The target is a fungal PBDC1 homolog.

Target sequence: MSLTQQIDPDNVPNYEDMEKQFAVKAVQHMTVYWSILEKLPGSRLRLTRLDDQIFEHFKREFPDFDPAQELDEDAMKSKQGKEKWRKFSMAYEKGDNKIEDYNFGTMLRKSPKTEYGEKETIFAVRMQFYAIEIARNRAGLNDWIYENAQKEQKKS

Starting minibinder: MTLEEEVLEIIKTSKSKEEAKDRIVDLLYERNRDSYDGDKYLELILKVLDEGEERIDEVFDKNR

Computed backbone of the complex, before any changes:
């Protein structure tokens, strides 16, 4: 297991249990993020201390990316796509631009128009999540989540 | 001034629920700008929004 995880020394799981614990942490991150989007419009949310820098870096390296469109999962998982995203992510590994969780896992919706769901969700690295969700949030594409949650709250 | 005191002052001086929430998120960002842990940061935002929601509703339901 090359991923950074906290292991309980009193209960050391086998390899399969470690993979399940990593997935649990990604789902926990997803759950917290979704809950925030229900309470605050995404267009007003900041995800990192470097959101401006990540946004400009993402636009520079991925100039044809449209945050309103469904992700091209095959392109992201291709050999070329994985290398491009690895290079992007490594910019935040060390130094003044360090993001502590830059290589952690999380869950990412394929489209900003859907909720999280089995077929609508992919596993992603945190820097993919930050780049894409910052762009979605700044374009207002996640604000419907807040608006829908507010409509549900107004029911007595 | 503590975080709780600053949050309450924001709620009292804001013109709308939306303004109050926006100012609270900006406060949390500024307090955490120099040290960052993504999971802890999001958990703090959610906690403050959850705990402040009742107080936000009370202020803006009673004020004109």
């Amino acid at each position: 297991m090359s991923l950074t995880q906290q292991i309980d020394p009193d209960n050391v799981p086998n390899y399969e249990d470690m993979e399940k614990q990593f997935a649990v942490k990604a789902v926990q991150h997803m759950t917290v993020y979704w809950s925030i989007l229900e309470k605050l419009p995404g267009s007003r949310l900041r995800l990192t201390r470097l959101d401006d820098q990540i946004f400009e870096h993402f636009k520079r390296e991925f100039p044809d990316f449209d945050p309103a469109q469904e992700l091209d999962e095959d392109a992201m998982k291709s050999k070329q796509g994985k290398e491009k995203w690895r290079k992007f992510s490594m910019a935040y590994e060390k130094g003044d631009n360090k993001i502590e969780d830059y290589n952690f896992g999380t869950m990412l919706r394929k489209s900003p128009k859907t909720e999280y769901g089995e077929k609508e969700t992919i596993f992603a690295v945190r820097m993919q999540f930050y780049a894409i969700e910052i762009a979605r949030n700044r374009a207002g594409l996640n604000d419907w989540i807040y608006e829908n949650a507010q409509k549900e709250q107004k029911k007595s | 001034m503590t975080l709780e005191e600053e949050v309450l002052e924001i709620i009292k001086t804001s013109k709308s629920k939306e303004e109050a929430k926006d100012r609270i998120v900006d406060l949390l960002y500024e307090r955490n700008r120099d040290s960052y842990d993504g999971d802890k940061y999001l958990e703090l935002i959610l906690k403050v929004l959850d705990e402040g929601e009742e107080r936000i509703d009370e202020v803006f339901d009673k004020n004109r």

All structures and binding effects described here are computed predictions, plausible but unmeasured.

## Variant 1: Y29I

In the starting design, our initial baseline, binder Y29 rests against target R46 and R49 and hydrogen-bonds to the R49 backbone. Would you regret ordering Y29I?

Result: Probably; predicted binding gets far worse. No reliable pose emerges. Isoleucine likely cannot replace either the broad ring or its hydrogen-bonding hydroxyl.

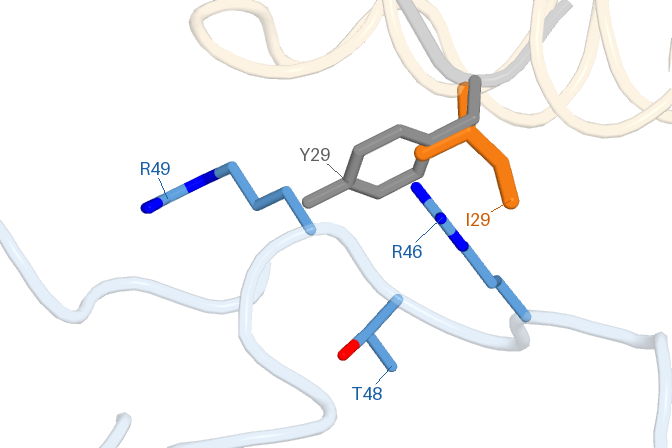
Y29I laid onto the baseline pose, with the old side chain gray, the new one orange and target R46, T48 and R49 blue. Throughout, dashed lines are the polar contacts of just the one model drawn; some don't hold up in repeat predictions, and the text doesn't count them.

## Variant 2: D39W

Binder D39 forms a salt bridge with target R126. What is the expected effect of D39W?

Result: Binding is likely impaired. Tryptophan lies against target Q28, H29 and V32, while binder L42 loses H29. The new packing apparently does not repay the lost charge pair.

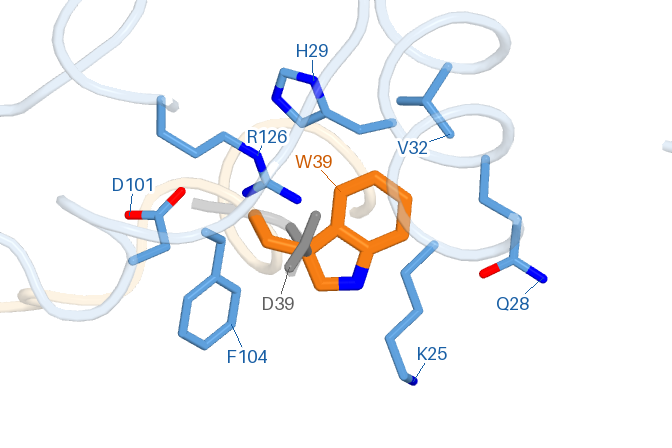
D39W with target Q28, H29, V32 and R126.

## Variant 3: K21P

Binder K21, in helix 2, hydrogen-bonds to the backbone of target K39. Is K21P an upgrade?

Result: No, a predicted downgrade, with no dependable pose. Proline cannot donate that bond and may also distort the helix.

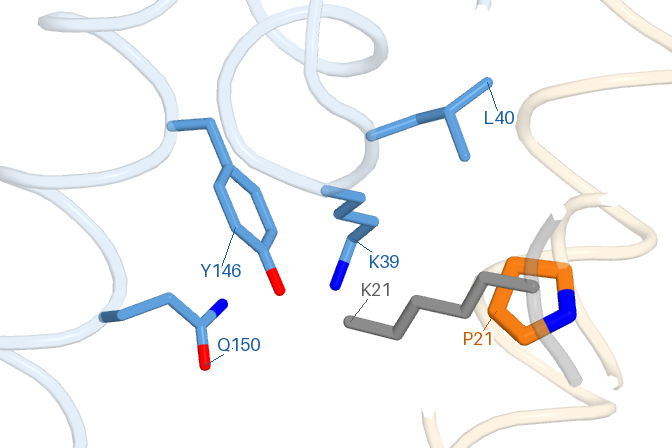
K21P with target K39 and L40.

## Variant 4: L42E

Binder L42, in helix 3, packs against target H29 and I36. With L42E, would the binder hold on more firmly?

Result: No, less firmly in the prediction, and its placement is uncertain. Burying a charge against this largely nonpolar patch is probably costly.

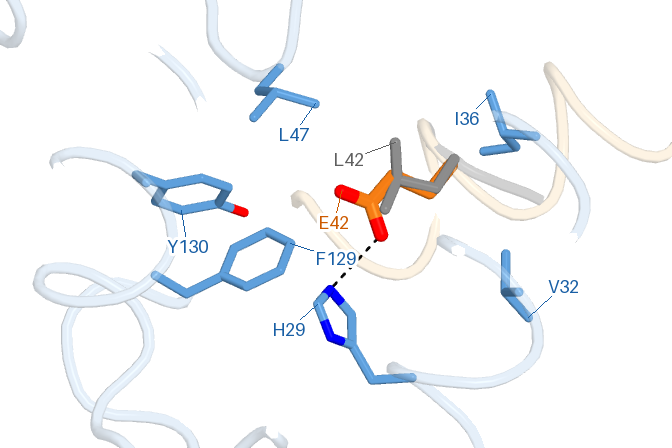
L42E with target H29, V32, I36 and L47.

## Variant 5: E43M

Binder E43, also in helix 3, touches target V32. Is E43M an order you would regret?

Result: No, it improves predicted binding and becomes the baseline. Methionine touches the same valine, so the gain likely comes from offering it a nonpolar neighbor in place of a charged one.

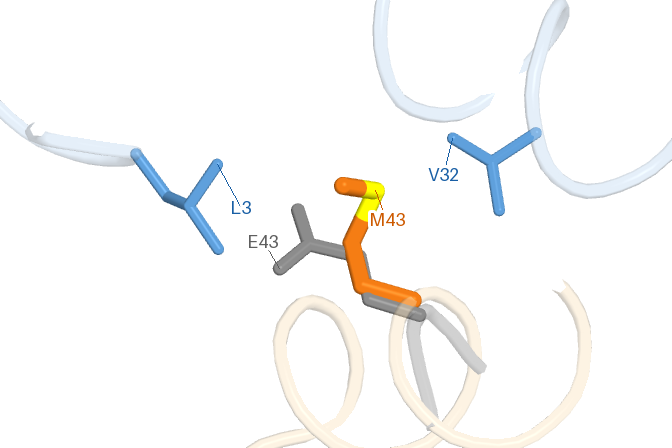
E43M with target L3 and V32.

## Variant 6: D37Q

Binder D37, in the loop before helix 3, sits near the like charge of target E100. How should D37Q compare with the baseline?

Result: Binding is expected to weaken. Glutamine packs against E100 and hydrogen-bonds to it, although binder L42 loses touch with target Y33. The local chemistry looks better, so the contacts do not readily explain the decline.

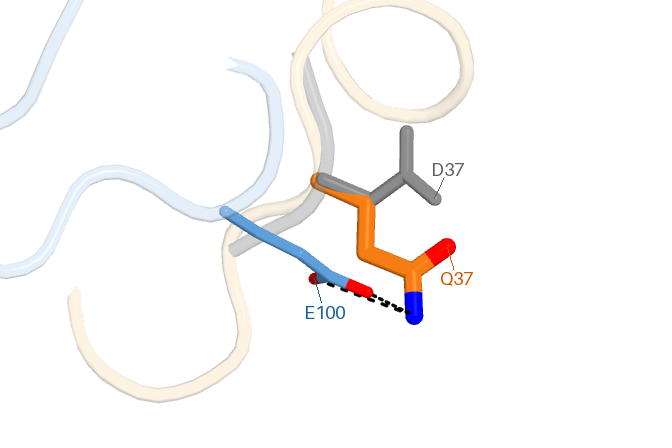
D37Q with target E100.

## Variant 7: V25Y

Binder V25, in helix 2, rests on target L40. Does V25Y count as an upgrade?

Result: No, a large predicted downgrade. Tyrosine keeps L40 and reaches target R46, hydrogen-bonding to its backbone, but binder E53 loses its bonds to target K39 and Q153. The rigid ring may push the binder out of position.

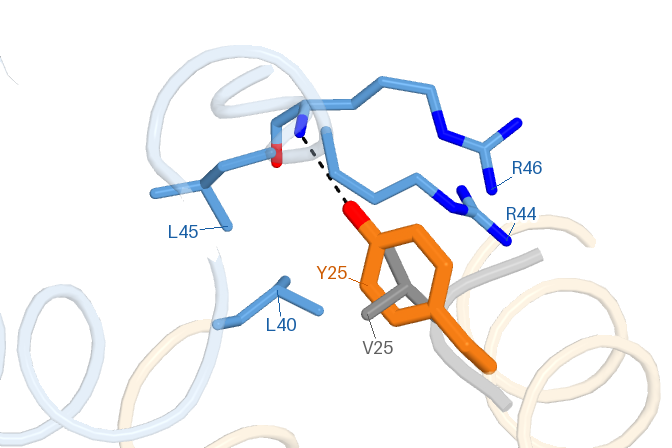
V25Y with target L40, R44, L45 and R46.

## Variant 8: Y41F

Binder Y41, in helix 3, only grazes target R46 and L47 in this baseline. Would Y41F tighten the hold?

Result: No, the modelled hold loosens. Phenylalanine grazes the same residues, and the backbones of binder Y36 and G38 gain hydrogen bonds to target E100 and D101. These contacts leave the cost of removing the hydroxyl unexplained.

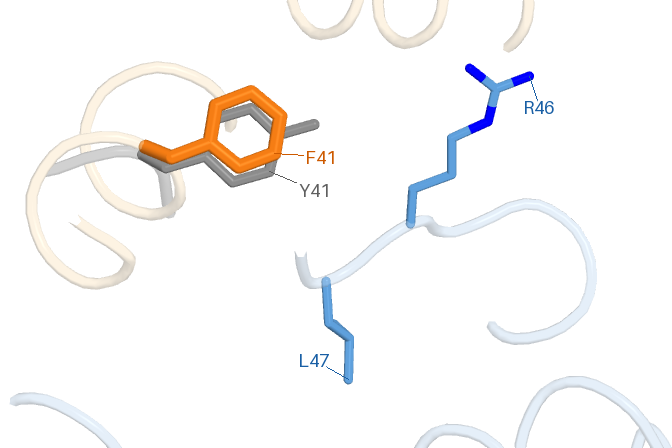
Y41F with target R46 and L47.

## Variant 9: V25M

Binder V25 still leans on target L40. Would ordering V25M be cause for regret?

Result: No, computed binding improves, and M25 joins M43 in the baseline. Methionine contacts both L40 and L45 of the target. Its slim, flexible chain probably fills space that tyrosine cannot occupy comfortably.

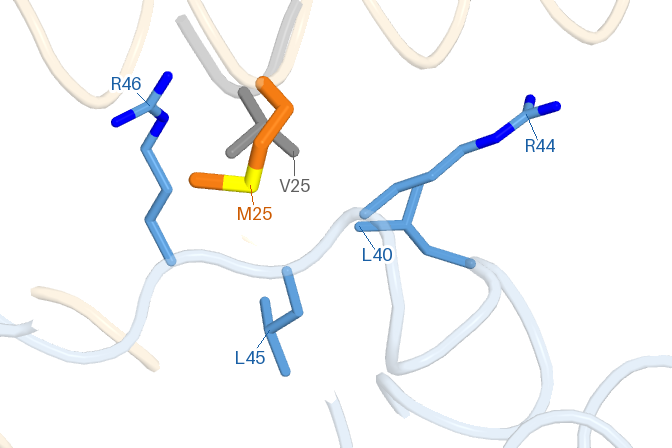
V25M with target L40, R44, L45 and R46.

## Variant 10: G38P

Binder G38, at the start of helix 3, makes only faint contact with target D101 and Y130. What should we expect from G38P?

Result: Binding is likely improved, and P38 enters the baseline. Proline nestles against target T48, I99, D101 and Y130. Nearby, binder S35 gains a backbone hydrogen bond to target R49, though binder M25 loses target L45. Proline suits a helix's first turn, so it may stiffen the backbone while filling a small hollow.

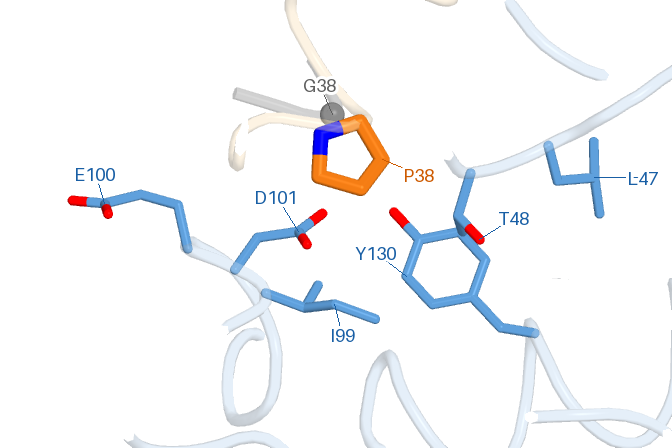
G38P with target T48, I99, D101 and Y130.

## Variant 11: L46A

Binder L46, in helix 3, lies across target V32, S35, I36 and K39. Is L46A an upgrade?

Result: No, more of a sidegrade in the prediction, and the baseline keeps leucine. Alanine retains only I36, and binder E53 loses its salt bridge with target K39. The contacts do not explain why so much lost packing is tolerated.

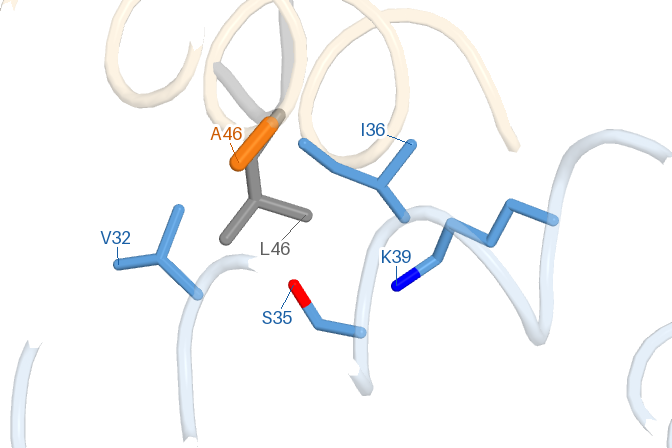
L46A with target V32, S35, I36 and K39.

## Variant 12: L42Y

Binder L42 now sits against target I36 and L47. Would L42Y give a firmer grip?

Result: No, the predicted grip is much weaker. Tyrosine adds target H29 and a hydrogen bond to the L47 backbone, but binder Y29 loses target R49 and binder K17 loses target Q150. The ring is probably too large to fit without shifting the interface.

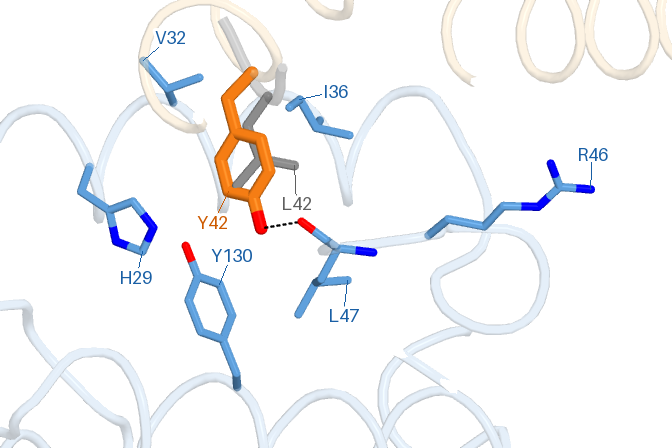
L42Y with target H29, I36 and L47.

## Variant 13: L8I

Binder L8, in helix 1, has no lasting contact with the target. Would you regret ordering L8I?

Result: Not really; predicted binding is essentially unchanged, and the baseline stays. Isoleucine makes no lasting contact either, as might be expected of a conservative replacement away from the interface.

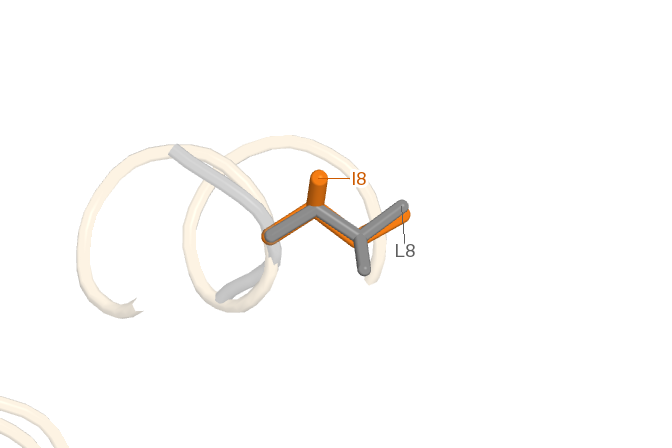
L8I, with no target residue close enough to draw.

## Variant 14: D57W

Binder D57, late in helix 3, hydrogen-bonds to target Q153. What is the expected outcome of D57W?

Result: Binding is likely worse than the baseline's. Tryptophan finds no stable partner, and binder K17 loses its bond to target Q150. This edge of the interface seems to favor a small polar group.

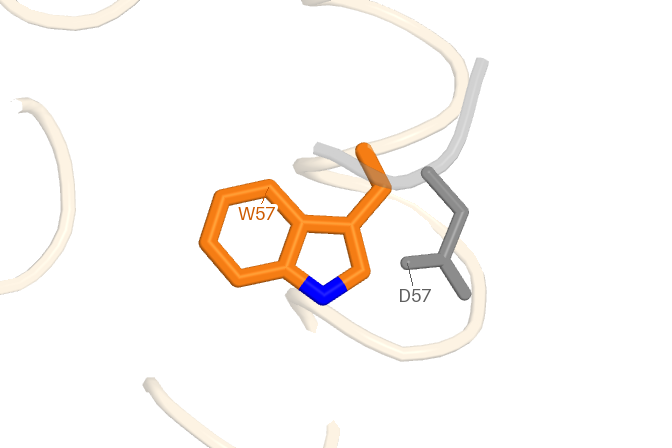
D57W with the old binder laid onto the new pose and no target residue close enough to draw.

## Variant 15: L42I

Binder L42 bridges target I36 and L47. Would L42I be an upgrade?

Result: No, a steep predicted downgrade. Isoleucine contacts target V32, Y33 and I36 but gives up L47. The two side chains have the same size and similar chemistry, so the position of the branch probably matters.

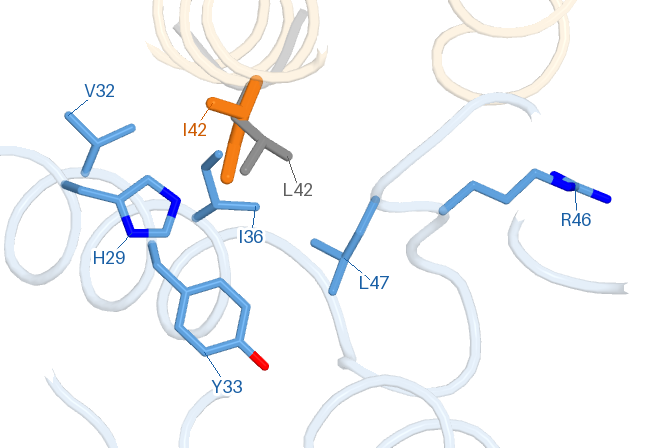
L42I with target V32, Y33, I36 and L47.

## Variant 16: M25W

Binder M25 packs against target L40. With M25W, would the binder cling more firmly?

Result: No, far less firmly by prediction, and no trustworthy pose is found. As with tyrosine, a bulky aromatic ring seems to fit poorly here.

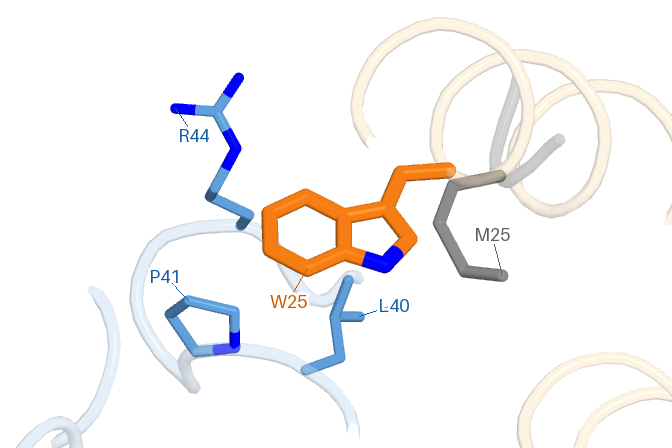
M25W laid onto the baseline pose, with target L40, P41 and R44.

## Variant 17: D61Q

Binder D61, near the end of helix 3, has no persistent target partner. Is D61Q something you would regret ordering?

Result: Not really; computed binding stays about level, and the replacement is not kept. Glutamine finds no partner either, suggesting that this charge matters little.

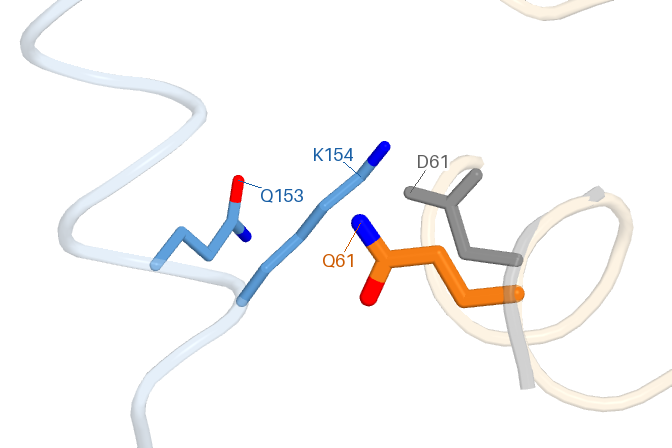
D61Q with target Q153 and K154.

## Variant 18: P38W

Binder P38 fits among target T48, I99, D101 and Y130. How is P38W expected to fare?

Result: Binding is likely much impaired. Tryptophan touches only target L47 and T48, and binder L42 loses L47. The hollow appears too small for it, and any stiffening from proline is gone.

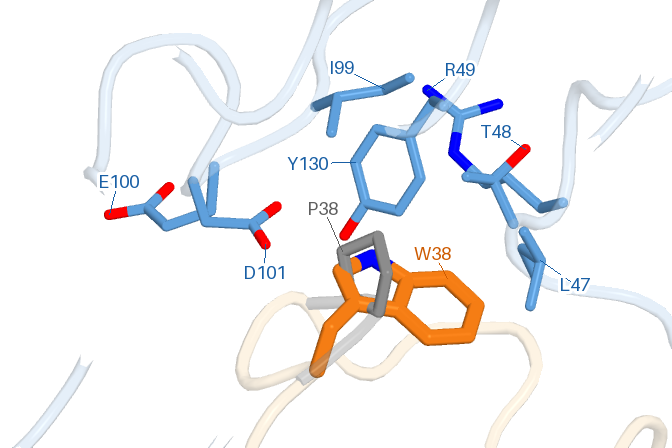
P38W with target L47, T48, I99, D101 and Y130.

## Variant 19: Y41F

In the present baseline, binder Y41 packs against target L47. Is Y41F an upgrade in this setting?

Result: No, a large predicted downgrade. Phenylalanine merely brushes target R46 and L47, binder Y29 loses target R49, and binder Y36 loses target K98. Both tests of this replacement favor tyrosine, whose hydroxyl may help position this region, although no direct bond to the target accounts for it.

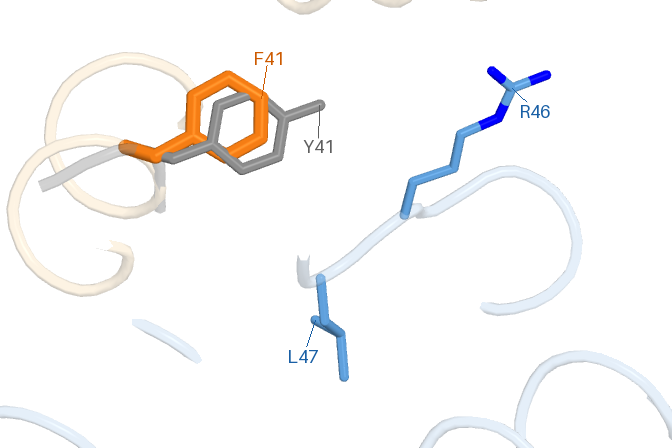
Y41F with target R46 and L47.

## What this target wants

The best design carries E43M, V25M and G38P. It has a confidently modelled interface and is predicted to bind far better than the starting design.

Final sequence: MTLEEEVLEIIKTSKSKEEAKDRIMDLLYERNRDSYDPDKYLMLILKVLDEGEERIDEVFDKNR

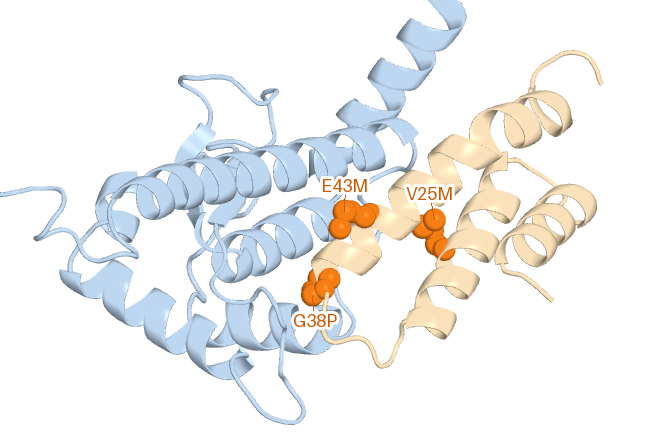
The final complex, with the target pale blue, the binder pale orange and the changed side chains as orange spheres.

The predictions favor closely fitted nonpolar side chains at the center of the interface. Binder position 42 wants leucine against target I36 and L47, in preference to glutamate, tyrosine or even isoleucine. Position 25 favors flexible methionine on target L40, and position 38 favors compact proline among target T48, I99, D101 and Y130. Methionine also beats glutamate at position 43, although its contact with target V32 is not evident in the final model.

Around this center, the predictions favor keeping binder Y29 against target R46 and R49, Y41 beside target L47, K21 bonded to the target K39 backbone, and aspartate at binder positions 37, 39 and 57. The final model also pairs binder D22 with target R44, D26 with R46, and D50 and E53 with K39, but no variant replaces these acidic residues. Binder positions 8, 46 and 61 tolerate the replacements tried.

The predictions argue against large aromatics at binder positions 25, 38, 39, 42 and 57, a charge at 42, proline at 21 and loss of the hydroxyl at 41. Extra contacts alone are a poor guide, since several variants gain them locally while losing others elsewhere and are predicted to bind worse.